# Fitting a minibinder to FAM136A

Our target is protein FAM136A from rosids, or possibly one domain of it: MYYSLLIVYGYNGLQRAYFKCAYECFDRSRRQEEIGNCVEHCSVPVVNAQQIFEDEMAKFQERLNRSLMVCQDKFEAAKLQKIGSEAVISLESCVEQTIQDNIKTLPHLAGRLKASFSINDEAK

Our starting design is a minibinder of 82 residues: MSLIELLEELVEEDLELSRQESKTSDEELKEILRMFRETIRAAIRFAFFALKKAGDDGEKAEKAEKILQSYKEKLKEQEKEQ

The site is mostly helical. The binder's second helix lies along a largely hydrophobic strip, from target Y11 and F53, past M57 and L68, to F75 and L91. Its first helix runs alongside, between target E92 and the target's N-terminus.

All the structures and outcomes here are computed, not measured, so real binding may differ. Each trial mutates the best design so far, which we call the parent sequence.

## Along the second helix

Trial 1, D26→N + E28→K + F46→Q, gives a far poorer predicted binder. N26 keeps the hydrogen bond to target Y11, and K28 turns a like-charge encounter with target E54 into a salt bridge. But where F46 meets target L68, M69 and Q72, glutamine retains only L68. Losing the ring is the likeliest cost.

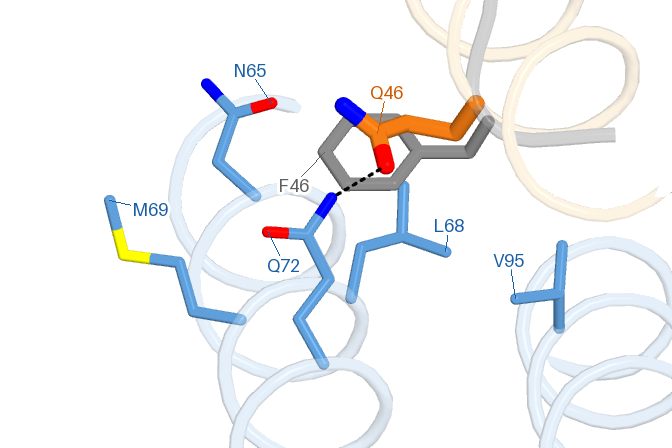
Binder F46→Q near target L68, M69 and Q72, with the old side chain gray, the new one orange and target residues blue. These views use one predicted model apiece and draw its polar contacts as dashes; the text counts only contacts that most of the models share.

Trial 2, E28→N + E31→R + T39→P, is predicted to improve binding. N28 removes the negative charge near target E54, and R31 forms a salt bridge with that glutamate. P39 gives up threonine's hydrogen bond to target Q61 but rests against M57, F60 and Q61. Better charge matching may explain the gain, although no mutation is tested alone. All three enter the parent sequence.

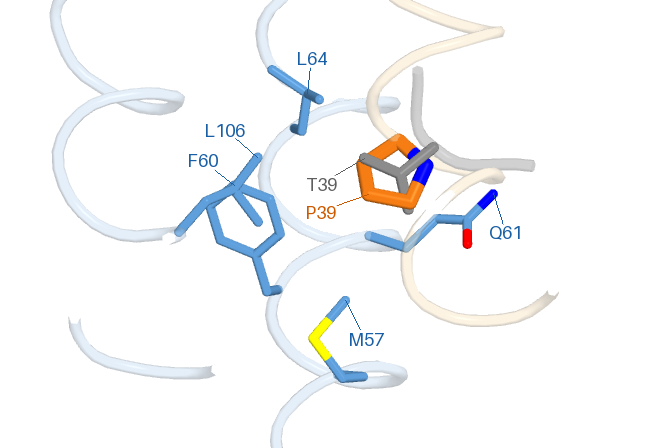
Binder T39→P beside target M57, F60 and Q61.

## The first helix and its neighbors

In trial 3, E13→V + L17→V + L29→A, predicted binding is weaker. Position 13 loses target Y3, and V17 hardly reaches target S4, while A29 still meets target Y11. The shorter side chains probably loosen this end of the interface.

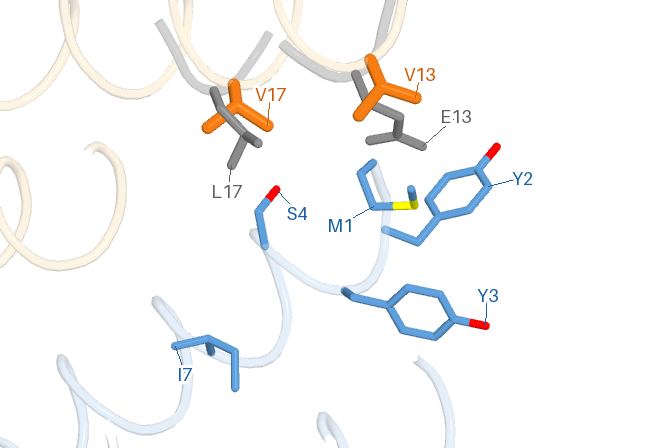
Binder E13→V + L17→V near target M1, Y3 and S4.

Trial 4, L10→H + E13→A + A47→E, is predicted to impair binding severely. L10 lies against target I99 and I103, which histidine only grazes, and E47 brings a carboxylate up to I99. A13 keeps contact with target Y3. A plausible reading is that polar groups suit those isoleucines badly, shedding water without gaining a partner.

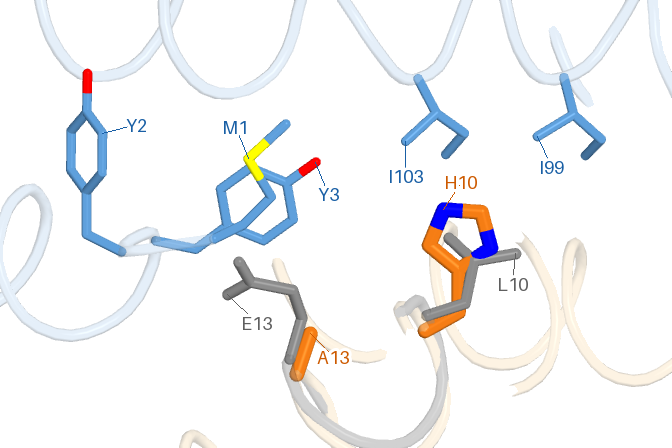
Binder E13→A + L10→H with target Y3, I99 and I103.

Trial 5, L3→F + E16→D + K60→S, yields a poorer predicted binder. F3 meets the same target residues as leucine: E92, V95 and E96. D16 trades contact with target M1 for a hydrogen bond to S4. Serine loses the salt bridge from binder K60 to target E92, which may be the main penalty.

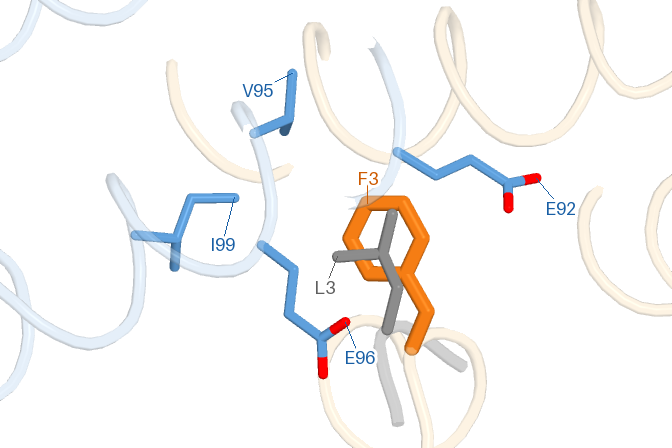
Binder L3→F against target E92, V95 and E96.

With trial 6, L6→F + P39→K + A50→L, predicted binding is much weaker. The binder cannot be placed reliably, so we have no new contacts to read. In the parent sequence, L6 touches target E96 and I99, P39 sits by target F60, and A50 faces target L91 and V95. Larger side chains may crowd these spots, but that is conjecture.

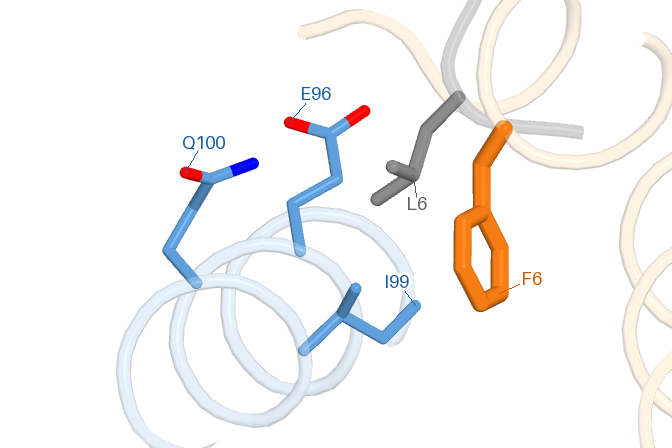
Binder L6→F with target E96, I99 and Q100.

## The patch around target L68

Trial 7, E16→Y + E38→D + F46→L, is computed to be strongly unfavorable. Position 16 shifts from target M1 to S4 and L5, and position 38 stays at the fringe of target Q61. F46, which in this parent sequence meets only target L68, gives way to a leucine that also reaches Q72 and V95. These local contacts do not explain the drop, though others, with target I7, Y11 and Q100, are lost elsewhere.

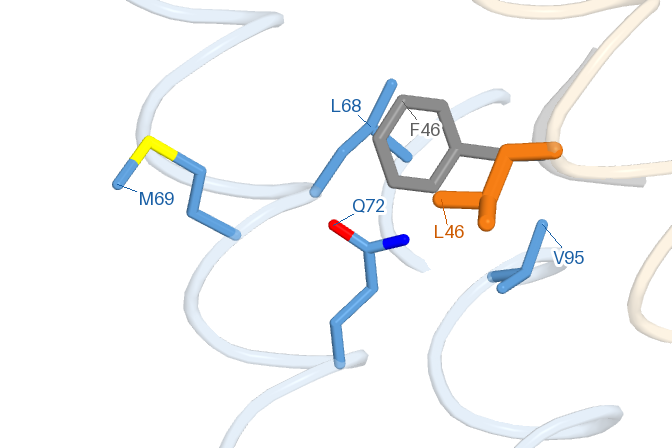
Binder F46→L among target L68, Q72 and V95.

Trial 8, A43→M + F46→W, is predicted to boost binding. Alanine touches only target I99, whereas the long, flexible methionine extends to L64 and I103 too. Tryptophan spreads beyond target L68 to M69, Q72 and V95. Together they appear to fill the hydrophobic strip more completely, and both join the parent sequence.

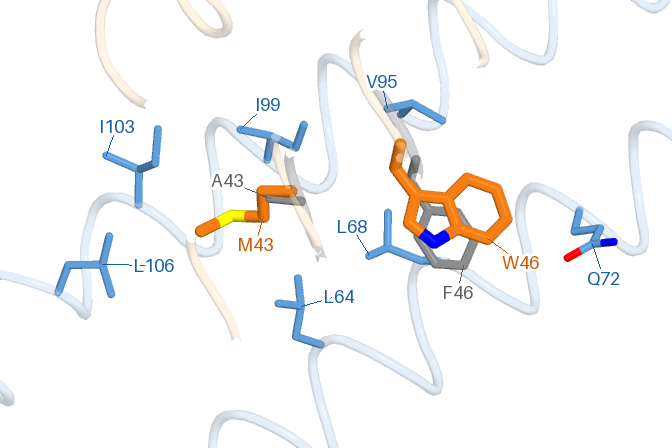
Binder F46→W + A43→M among target L64, L68, Q72, V95, I99 and I103.

## The flank from target Y3 to Q100

Trial 9, M1→Y + E13→Y + R31→I, produces a much poorer predicted binder. Each mutation removes a polar link: position 1 loses its backbone hydrogen bond to target Q100, position 13 its hydrogen bond to the backbone of target Y3, and position 31 its salt bridge with target E54. We cannot tell which matters most.

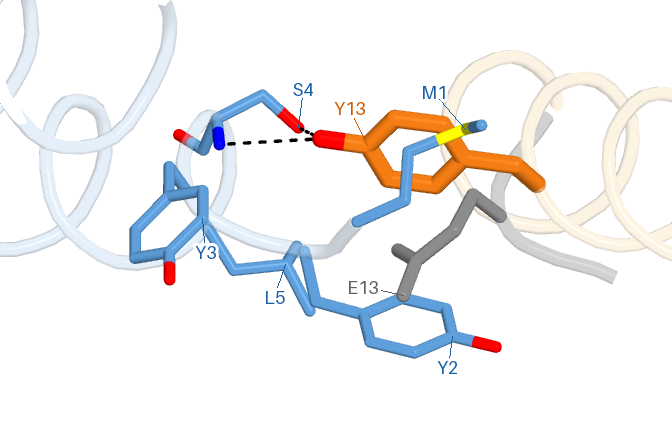
Binder E13→Y near target M1, Y2 and Y3.

Trial 10, L6→H + E13→V + A50→Y, is predicted to diminish binding sharply. H6 sets a polar ring against target I99 and I103, and V13 cannot hydrogen-bond to target Y3. Y50 gains a hydrogen bond to target Q72, yet binder L3 leaves target E92 and V95. Perhaps the bulky tyrosine wedges this end apart.

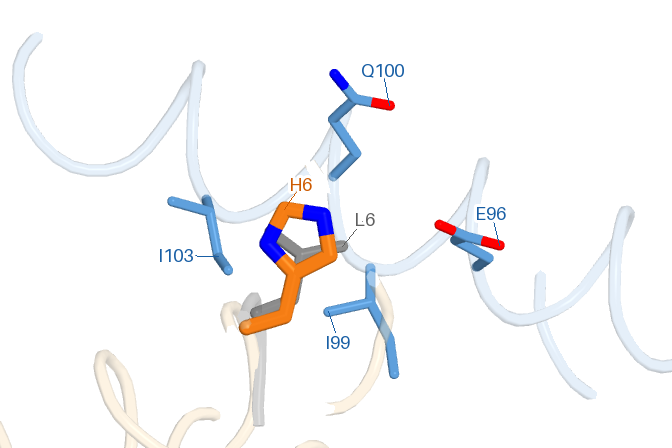
Binder L6→H beside target I99, Q100 and I103.

## The hydrophobic strip and its edges

For trial 11, F36→W + W46→F, predicted binding is weaker. F36 nestles among target Y3, I7, F53, M57, L106, L109 and A110, and tryptophan keeps all but A110. At 46, phenylalanine retreats to target L68 alone. That agrees with trial 8 in suggesting a preference for the larger ring at 46, though W36 may share the blame.

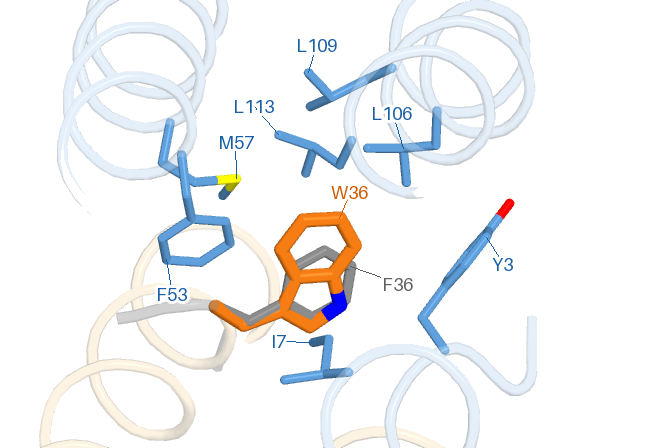
Binder F36→W surrounded by target I7, F53, M57 and L106.

Trial 12, L29→Y + K53→M, is computed to be unfavorable. Y29 adds target V8 to its contact with Y11, while M53 keeps target F75 and L91 but loses V88. Hydrogen bonds to target Y2 and Q100 also disappear elsewhere, so the cause is unclear.

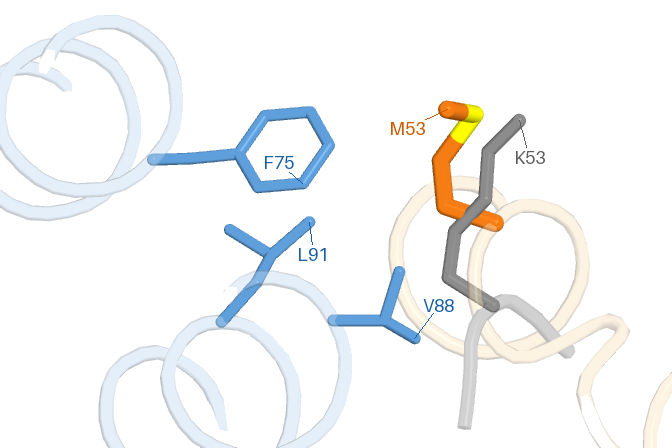
Binder K53→M next to target F75, V88 and L91.

Trial 13, L3→T + M35→Y + W46→Q, is predicted to impair binding. T3 hydrogen-bonds to target E92 and E96 but leaves V95. Y35 loses target M57, and Q46 holds only target L68. The new hydrogen bonds apparently do not repay the lost hydrophobic contact.

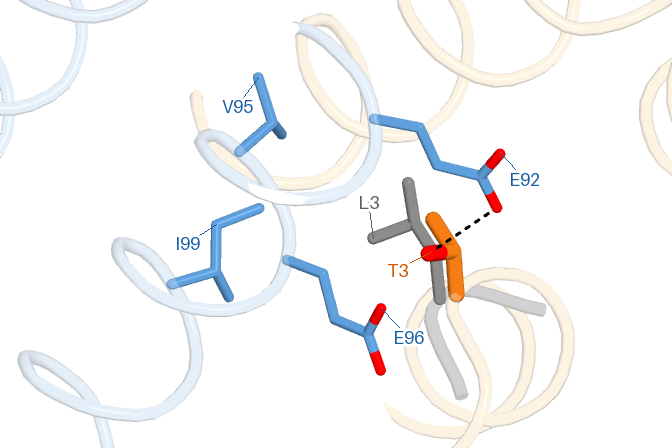
Binder L3→T near target E92, V95 and E96.

## Around target Y11 and Q50

Trial 14, E16→Q + N28→Q + L51→H, makes a poorer predicted binder. Q28 preserves both the contact with target Y11 and the hydrogen bond to Q50. Q16 loses target Y2, and position 51 still only brushes target E92. The loss at Y2 may matter, but the contacts offer little else.

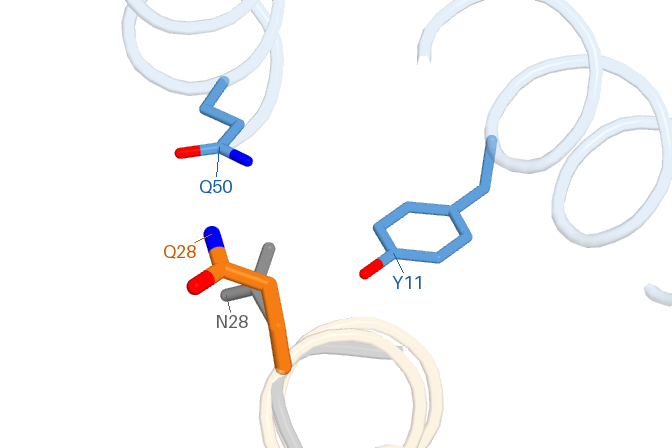
Binder N28→Q with target Y11 and Q50.

Trial 15, N28→E + F36→M, is predicted to diminish binding. E28 loses the hydrogen bond to target Q50 and slips away from Y11. M36 keeps target I7 and F53 and gains S4, but relinquishes Y3, M57, L106, L109 and A110. A slender chain probably fills this pocket less well than a phenyl ring.

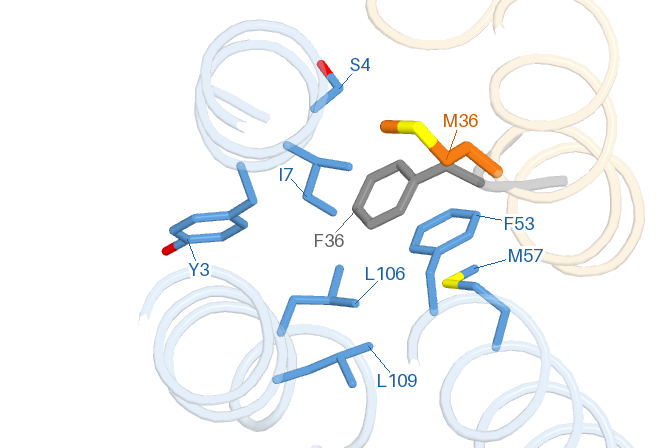
Binder F36→M among target S4, I7, F53 and L106.

## The margins of the site

Trial 16, E13→M + E38→M, leaves predicted binding about the same, and the parent sequence stays. M13 loses target Y2 and the hydrogen bond to Y3, but still lies against Y3 and reaches L106. M38 remains marginal to target Q61. Nonpolar contact may be able to replace the hydrogen bond at 13.

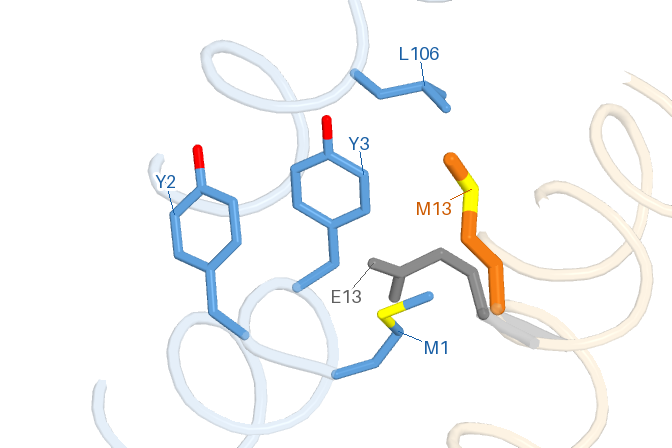
Binder E13→M near target Y2, Y3 and L106.

Trial 17, S2→Y + D26→F + A47→Y, is computed to be highly unfavorable. No trustworthy arrangement of the complex emerges. Phenylalanine cannot reproduce the hydrogen bond from D26 to target Y11, and tyrosine may not fit where A47 skims target V95 and I99, but both explanations are tentative.

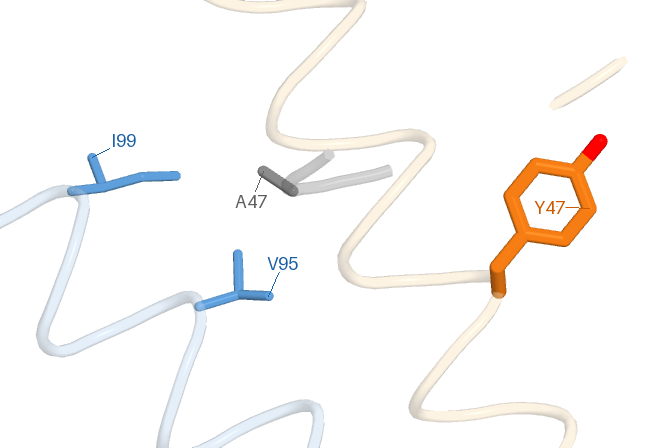
Binder A47→Y, laid onto the parent sequence's pose, beside target V95 and I99.

## The whole interface

The best design comes from trial 8 and carries E28→N + E31→R + T39→P + A43→M + F46→W. It is a better predicted binder than the starting design, with a confidently modelled interface.

Here is its sequence: MSLIELLEELVEEDLELSRQESKTSDENLKRILRMFREPIRAMIRWAFFALKKAGDDGEKAEKAEKILQSYKEKLKEQEKEQ

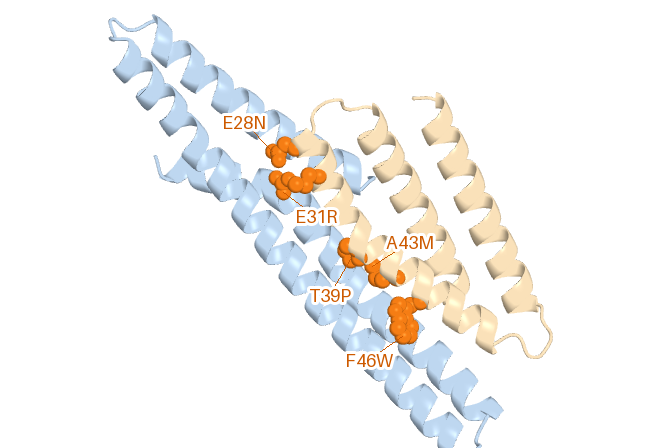
The final complex, with the target pale blue, the binder pale orange and side chains that differ from the start as orange spheres.

So what does this target want? The predictions favor a hydrophobic ridge along the binder's second helix: phenylalanine at 36 in the pocket by target F53, methionine at 43 reaching target L64 and I103, and tryptophan at 46 spanning target L68 to V95. Compact proline is accommodated at 39, and leucines at 3, 6 and 10 cover target V95, I99 and I103.

Around that core, they favor positive side chains at 31 and 60, opposite target E54 and E92, neutral asparagine at 28 by target Q50, and a long, flexible side chain at 13 by target Y3.

They argue against polar groups facing the target's I99 and I103, smaller side chains at 36 or 46, bulky ones in place of A47 or A50, and removal of the salt bridges. Because every trial combines mutations, each of these preferences remains an inference.